# Mutating an antibody Fv against a UPF0033 domain

The starting design was an antibody Fv set against a mostly helical surface of a UPF0033 domain-containing protein from unclassified Candidatus Rokubacteria. All structures and binding outcomes here were computed predictions, with nothing measured experimentally.

Target sequence: MDSPHQVLDCRDELCPGPVIKVAKTLKTLGLNQVLEVHATDPGVVPDMEALAKQTGQQILEVVQEPDRTRILIRRLR

Starting design: VH: DVQLKQSGPGLVQPSQSLSITCTVSGFSLSDYRVHWVRQSPGKGLEWLGVISRGGSPAYNAAFISRLTISKDNSKSQVFFKMNSLQANDTGIYYCGRVGVTWGIDYWGQGTSVTVSS VL: DIQMTQTTSSLSASLGDRVTISCRASQDIYDGLNWYQQKPDGTVKLLIYYADDLHSGVPSRFSGSGSGTDYSLTISNLEQEDIATYFCQQAYSLPMTFGGGTKLEIK

Predicted complex (target, then binder):
Amino acid sequence: MDSPHQVLDCRDELCPGPVIKVAKTLKTLGLNQVLEVHATDPGVVPDMEALAKQTGQQILEVVQEPDRTRILIRRLR
Amino acid sequence: DVQLKQSGPGLVQPSQSLSITCTVSGFSLSDYRVHWVRQSPGKGLEWLGVISRGGSPAYNAAFISRLTISKDNSKSQVFFKMNSLQANDTGIYYCGRVGVTWGIDYWGQGTSVTVSS
Amino acid sequence: DIQMTQTTSSLSASLGDRVTISCRASQDIYDGLNWYQQKPDGTVKLLIYYADDLHSGVPSRFSGSGSGTDYSLTISNLEQEDIATYFCQQAYSLPMTFGGGTKLEIK
């Protein structure tokens, strides 16, 4: 399991806010670095999957926890 | 080629309903949201609502009482209906495809709507 | 709702000029800013998304910049086909909201 380069907290934010913040934050990462996203809106997972597909990034892991979802995204482009 | 084609221009009498069909090609309605905006002389561009990939609509609160958006994926059609039109609803109505940018990356040609007295 | 302001409603420039159109948000929108071109015939195209990313097929003389609440669209080497109205739009929060537009004319 790769340690994240950065953690982005999007808990209690509604669509489209989290995907916009993730897109901005991914631009600050180097190639192959990992962003860990924390979210509570259930719509965030399909939005991150669509963002990764559209922009050529990689979803490493989606972890459902009682109080949040954690999503790990590797920047590939 | 991605295209969104809207039904033709409309003349609507006050208190009547506006119906526009947006027929899409070059993409699937199961993969992209479709949003509706209008442009009017008094208010410029206004977002009206969206139909999600899964078919759930969401509306601008100012229009929620009189606006219905729905779709038929198998026909590649999105349906827009707005009731109780008044003169200040005159404008150009657009449908548009929206992906993860939350921008409208392809626009319909627009439907010119005039609400006459 | 997030208000978007384009204080310049119209702008005249000469062919070959470099022009800049400004857009301001009422709060941080985290670079969730799109630019649109509306031609005189009513056709609308996306130019820029995520503040500075060029949409497919858009000429490289268009560029976006800015962050936080202040954003700009720049057109270098102005051409005749750039006669249009330009709108910014924030994508951070629903409802989507648009600037009032900046009409660009060639003098």

Numbering runs sequentially along each chain. Heavy-chain Arg33 and Arg53 formed salt bridges with target Asp47. In CDR-H3, Val100 lay against target Ala50, Leu51 and Gln54, and Trp102 covered target Cys15 and Pro16.

Light-chain Tyr30, Asp31, Tyr50 and Tyr92 lined the target helix from Gly17 to Lys24, while light-chain Asp52 and Asp53 paired with target Lys27. Each variant was built on the best design so far, called the parent sequence.

## 1. Heavy-chain S30T, T101F, W102F and G103S

Of these binder residues, Trp102 rested on target Cys15 and Pro16, Thr101 grazed Ile20, and Ser30 and Gly103 had no stable contacts. The result was a far looser predicted binder than the parent sequence.

Phe101 reached target Ile20, Ala23 and Leu51, but Phe102 was disengaged and heavy-chain Val100 lost target Ala50 and Leu51. The loop may have rearranged, though no single mutation could be blamed.

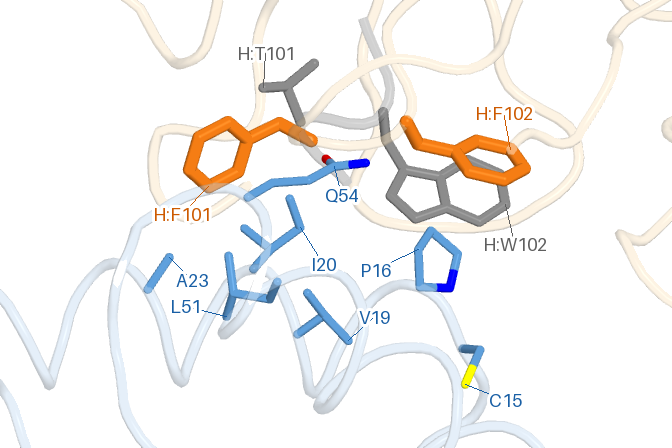
Heavy-chain T101F and W102F near target Cys15, Pro16, Ile20 and Leu51, with old side chains gray, new ones orange and target residues blue. Throughout, dashed lines are the polar contacts of just the one model drawn; a bond that most other predictions lack is treated as absent in the text.

## 2. Heavy-chain R53K and light-chain D52Y

Heavy-chain Arg53 had paired with target Asp47, and light-chain Asp52 with target Lys27. The variant brought no real gain or loss in predicted binding, and the parent sequence stayed.

Lys53 found no lasting partner and Tyr52 only brushed target Lys27. Both salt bridges may have been dispensable because heavy-chain Arg33 and light-chain Asp53 served the same target charges.

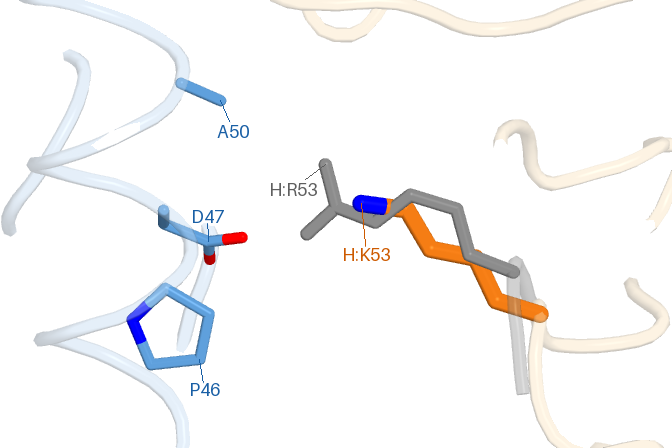
Heavy-chain R53K beside target Pro46, Asp47 and Ala50.

## 3. Light-chain Y92H

Tyr92 in CDR-L3 had hydrogen-bonded to target Glu13, made a backbone-to-backbone bond with Gly17, and packed against Gly17, Ile20 and Lys21. Introducing Y92H sharply lowered predicted affinity.

The complex could not be modelled confidently. Histidine, smaller and more polar, may have covered this stretch of helix poorly.

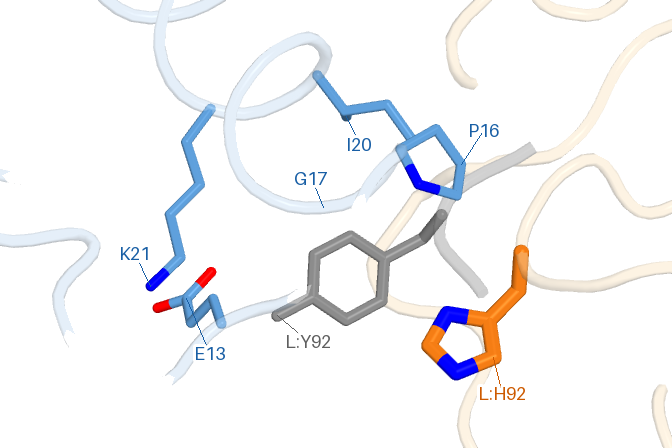
Light-chain Y92H among target Glu13, Gly17, Ile20 and Lys21.

## 4. Light-chain A91Y

Ala91, also in CDR-L3, had lightly touched target Pro16 and Ile20. Against the parent sequence, the A91Y variant lost heavily on predicted affinity.

No reliable pose emerged. A plausible reading is that a space suited to a methyl group could not hold an aromatic ring.

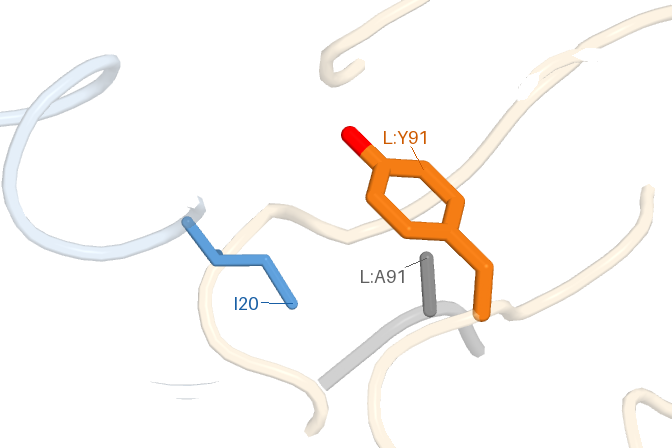
Light-chain A91Y next to target Ile20.

## 5. Heavy-chain W102F

This time Trp102, which covered target Cys15 and Pro16, was mutated alone. The result was a tighter predicted binder, and it became the parent sequence.

Phe102 kept both contacts and added target Val19, suggesting that the smaller ring fitted this hydrophobic patch better. The accompanying mutations in variant 1 had apparently masked that benefit.

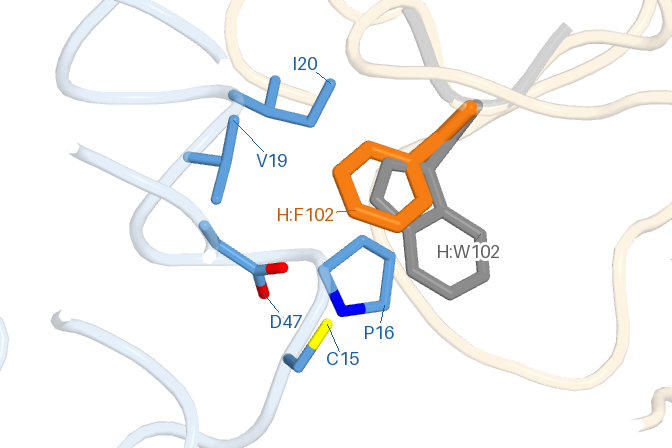
Heavy-chain W102F with target Cys15, Pro16, Val19 and Ile20.

## 6. Light-chain Y50D

Tyr50 in CDR-L2 had lain against target Ile20 and Ala23, with a backbone hydrogen bond to Lys27. The Y50D variant was one to drop, predicted to bind far worse.

Asp50 only skimmed those residues, and heavy-chain Phe102 lost target Cys15. A short, charged side chain was probably poor cover for a nonpolar helix face.

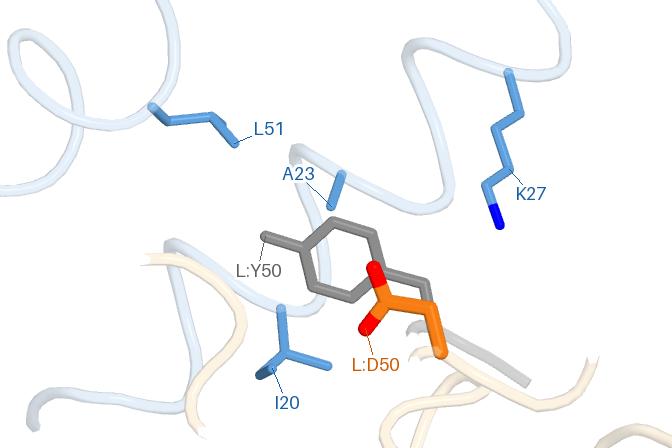
Light-chain Y50D facing target Ile20, Ala23 and Lys27.

## 7. Heavy-chain Y32F and R33K, light-chain D31P and Y92F

Heavy-chain Tyr32 had grazed target Gln54, and Arg33 had paired with Asp47. Light-chain Asp31 had rested on target Lys24, and Tyr92 had spanned Glu13, Gly17, Ile20 and Lys21. Introducing these mutations greatly reduced predicted affinity.

Heavy-chain Lys33 kept the salt bridge and Phe32 packed against target Gln54, while light-chain Pro31 met target Ile20, Lys21 and Lys24. However, light-chain Phe92 retained only target Gly17, and other binder residues lost their packing with Cys15, Lys21 and Ala50. Those losses may have outweighed the gains, but individual effects could not be separated.

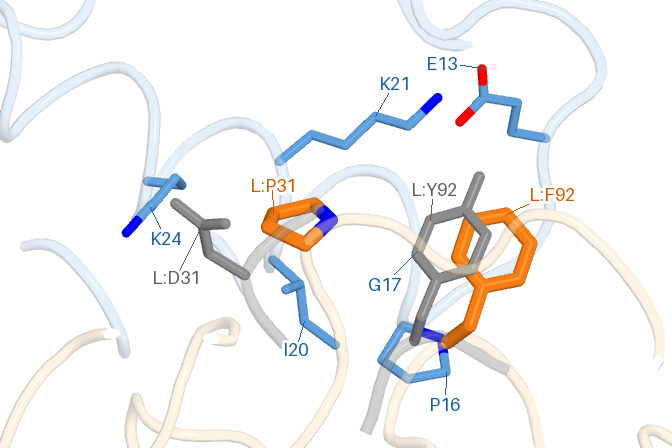
Light-chain Y92F and D31P near target Glu13, Gly17, Ile20 and Lys24.

## 8. Heavy-chain T101Y, light-chain D31Y, D52P and Y92G

Heavy-chain Thr101 had brushed target Ile20. Light-chain Asp31 and Asp52 had met target Lys24 and Lys27 respectively, and Tyr92 the surface around Gly17. This variant fell far behind the parent sequence on computed affinity.

Its placement was too uncertain to read contacts from. Removing two acids and a large packing side chain together offered several possible causes.

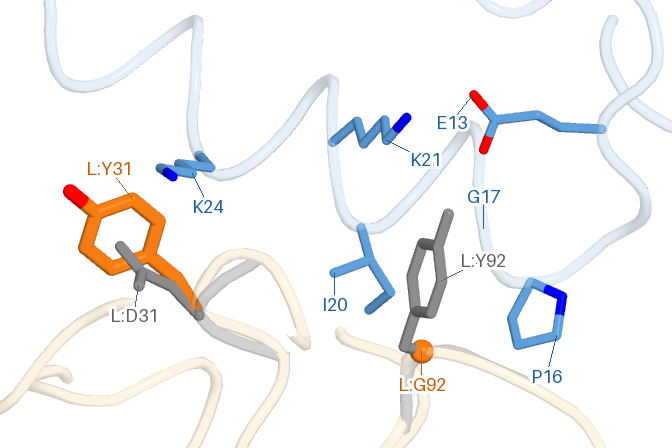
Light-chain Y92G and D31Y, laid onto the earlier design's pose, near target Glu13, Gly17, Lys21 and Lys24.

## 9. Light-chain D31Q

Asp31 in CDR-L1, which sat against target Lys24, became a longer, neutral glutamine. The resulting Fv was modelled as a much looser binder than the parent sequence.

Gln31 still touched target Lys24, but light-chain Asp52 switched its salt bridge from target Lys27 to Lys24, and light-chain Tyr92 lost target Ile20. The acid at position 31 may have helped balance this lysine-rich surface.

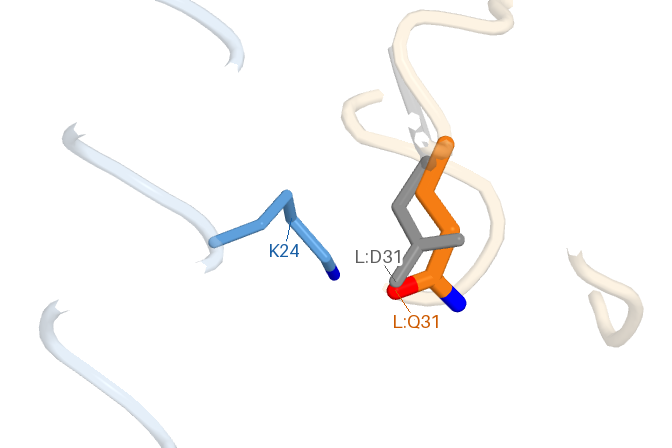
Light-chain D31Q beside target Lys24.

## 10. Heavy-chain I104M and light-chain Y30F

Ile104 in CDR-H3 had made no consistent target contact, while Tyr30 in CDR-L1 leaned on target Lys21. The variant was a keeper, predicted to bind better, and both mutations entered the parent sequence.

Phe30 still leaned on target Lys21 and Met104 remained out of steady contact, so the contacts did not explain the gain.

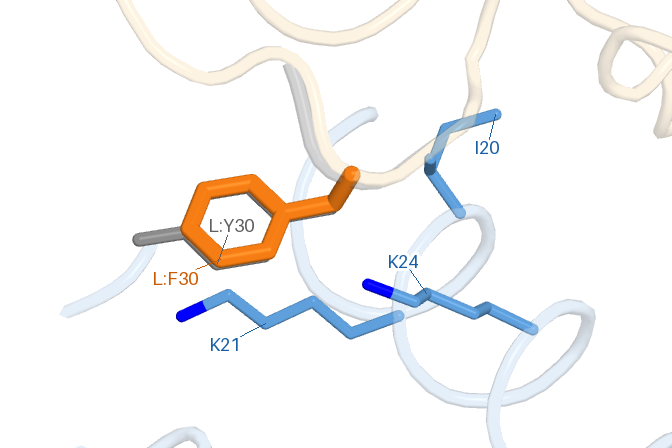
Light-chain Y30F with target Ile20, Lys21 and Lys24.

## 11. Light-chain Y92L

Tyr92 still had its hydrogen bonds to target Glu13 and Gly17, and its packing with Gly17, Ile20 and Lys21. Introducing Y92L lowered predicted affinity by a wide margin.

Leu92 preserved the backbone bond to target Gly17 and the contact with Ile20. Losing the Glu13 bond and the remaining packing, with nothing gained elsewhere, probably accounted for the drop.

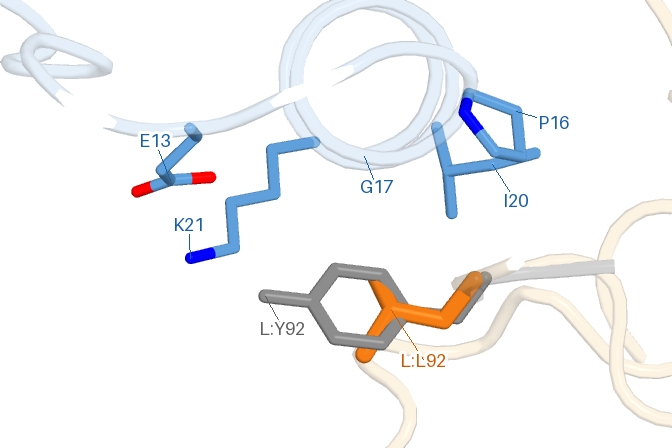
Light-chain Y92L among target Glu13, Gly17, Ile20 and Lys21.

## 12. Heavy-chain R53T, light-chain I29R, F30D and D31N

Heavy-chain Arg53 had paired with target Asp47. In CDR-L1, Ile29 had grazed target Ile20, while Phe30 and Asp31 lay on target Lys21 and Lys24. Against the parent sequence, the variant lost badly on predicted affinity.

The pose shifted. Thr53 and Arg29 had no stable partners, Asn31 just reached target Ile20, and Asp30 sat near the like-charged target Glu13. The salt bridges from heavy-chain Arg33 to target Asp47 and light-chain Asp52 to target Lys27 also disappeared. Repulsion and lost anchoring may both have contributed.

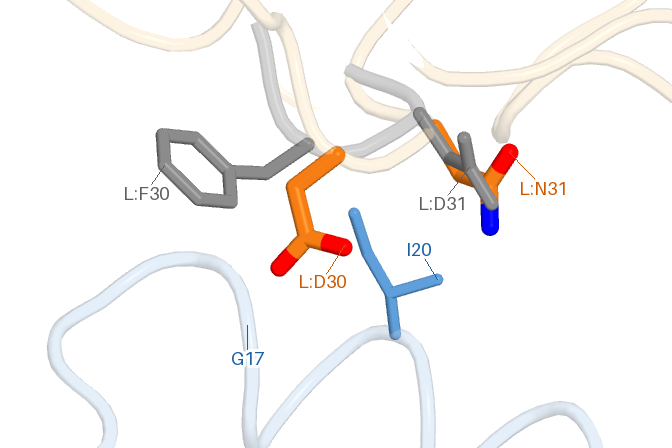
Light-chain F30D and D31N near target Gly17 and Ile20, with the old binder laid onto the new pose.

## 13. Light-chain Y50V and A91I

Tyr50 had engaged target Ile20, Ala23 and Lys27, and Ala91 had sat just within reach of Pro16 and Ile20. The pair of mutations produced a far looser predicted binder.

There was no trustworthy pose to inspect. Both replacements were hydrophobic, so size and shape probably mattered as well, consistent with variants 4 and 6.

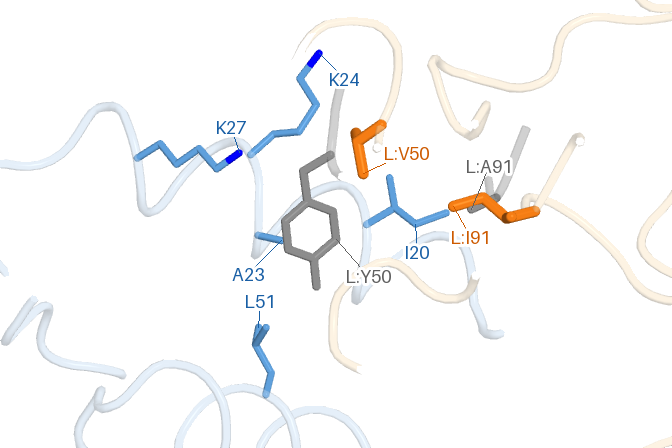
Light-chain Y50V and A91I near target Ile20, Ala23 and Lys27.

## 14. Heavy-chain T101F

Thr101 in CDR-H3 had made only glancing contact with target Ile20. The T101F variant was dropped, as it was predicted to bind worse.

Phe101 packed against target Ala23, Leu51 and Thr55, while light-chain Tyr50 traded its hydrogen bond with target Lys27 for bonds to the backbone of Ile20 and Lys24. Accommodating the ring may have cost more than the added packing returned.

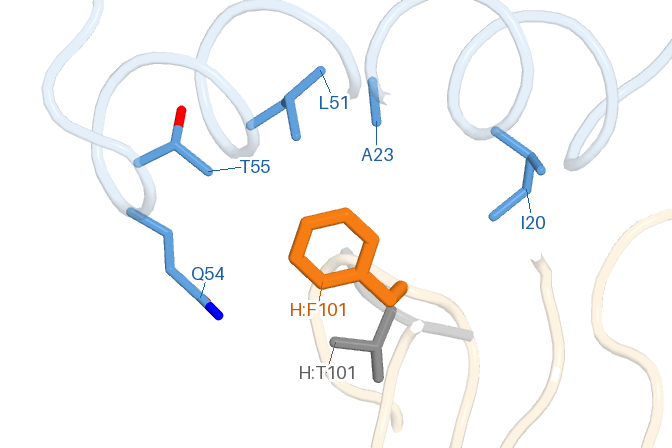
Heavy-chain T101F among target Ile20, Ala23, Leu51 and Thr55.

## 15. Light-chain D31K

This mutation reversed the charge of Asp31, which lay against target Lys24. Introducing it cut predicted affinity steeply.

Lys31 stayed against target Lys24, but light-chain Phe30 lost target Lys21, and light-chain Tyr50 and Asp52 lost their bonds to target Lys27. Since neutral glutamine had also fared poorly, the missing acid seemed a better explanation than repulsion alone.

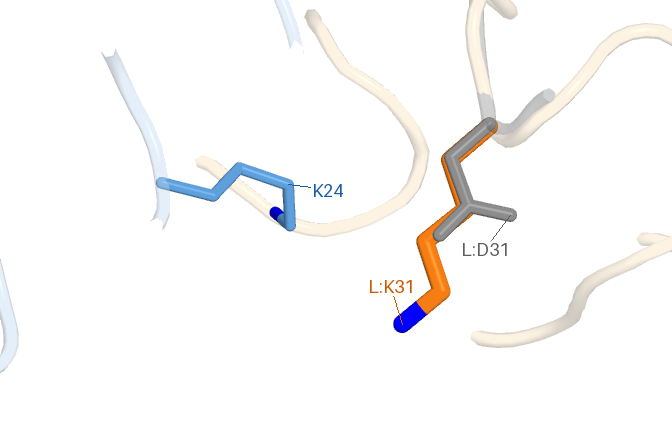
Light-chain D31K beside target Lys24, with the old binder laid onto the new pose.

## 16. Light-chain F30Y, D52E, Y92L and L94Y

Phe30 had rested on target Lys21, and Asp52 had paired with Lys27. In CDR-L3, Tyr92 had spanned target Glu13, Gly17, Ile20 and Lys21, and Leu94 had touched Pro16. The variant beat the parent sequence on predicted affinity and replaced it.

Tyr30 and Glu52 kept their predecessors' partners, and Leu92 again held only target Gly17 and Ile20. Tyr94 covered target Cys15 as well as Pro16, and light-chain Met96 joined in on Pro16, although light-chain Tyr50 lost its bond to target Lys27. Y92L alone had been costly, so its companions apparently compensated, perhaps through the extra packing around Pro16. None of them was tested singly.

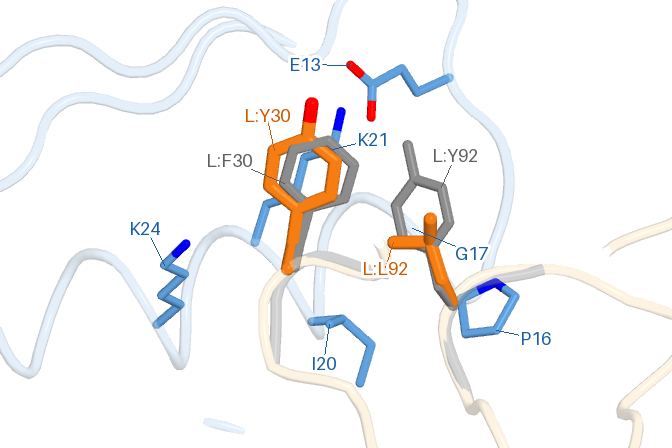
Light-chain Y92L and F30Y near target Glu13, Gly17, Ile20 and Lys21.

## 17. Heavy-chain F102W

Phe102, which covered target Cys15, Pro16 and Val19, was returned to tryptophan. The result was a looser predicted binder than the parent sequence.

Trp102 touched target Ile20 in place of Val19, and light-chain Tyr94 lost target Cys15. Together with variant 5, this suggested that phenylalanine fitted the patch better in both backgrounds.

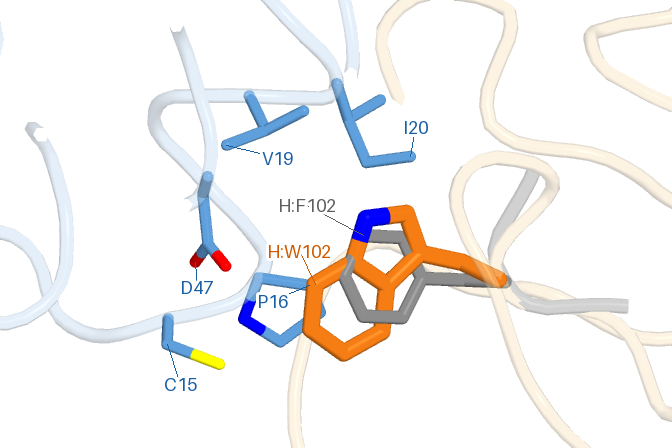
Heavy-chain F102W with target Cys15, Pro16, Val19 and Ile20.

## The final design and what the predictions favored

Variant 16 was the best overall, with far better predicted binding than the start. It carried heavy-chain W102F and I104M and light-chain D52E, Y92L and L94Y, with light-chain position 30 back at tyrosine.

Final design: VH: DVQLKQSGPGLVQPSQSLSITCTVSGFSLSDYRVHWVRQSPGKGLEWLGVISRGGSPAYNAAFISRLTISKDNSKSQVFFKMNSLQANDTGIYYCGRVGVTFGMDYWGQGTSVTVSS VL: DIQMTQTTSSLSASLGDRVTISCRASQDIYDGLNWYQQKPDGTVKLLIYYAEDLHSGVPSRFSGSGSGTDYSLTISNLEQEDIATYFCQQALSYPMTFGGGTKLEIK

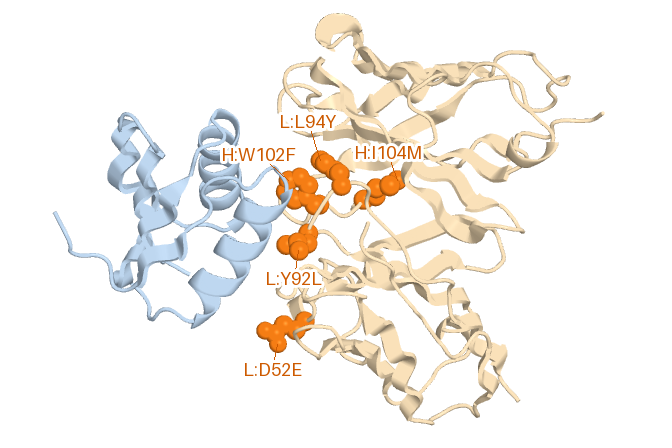
The final complex, with the target pale blue, the binder pale orange and side chains that differ from the start as orange spheres.

The predictions favored closely fitted nonpolar cover for target Cys15, Pro16 and Val19. That meant phenylalanine over tryptophan at heavy-chain 102, joined in the final design by light-chain Tyr94 and Met96. Along the helices, they favored light-chain Tyr50 on target Ile20 and Ala23 and an aromatic ring at light-chain 30 on target Lys21, while heavy-chain Val100, never mutated, covered target Ala50, Leu51 and Gln54. Light-chain 92 supplied a backbone bond to target Gly17 and packing on Ile20, with leucine improving on tyrosine only alongside other mutations.

Around that core, the favored designs matched charges, with light-chain Asp31 by target Lys24, acids at light-chain 52 and 53 by target Lys27, and heavy-chain Arg33 by target Asp47. The salt bridges from heavy-chain 53 and light-chain 52 appeared more negotiable. The predictions argued against bulk at light-chain 91 or heavy-chain 101, short side chains at light-chain 50, and removing the acid at light-chain 31.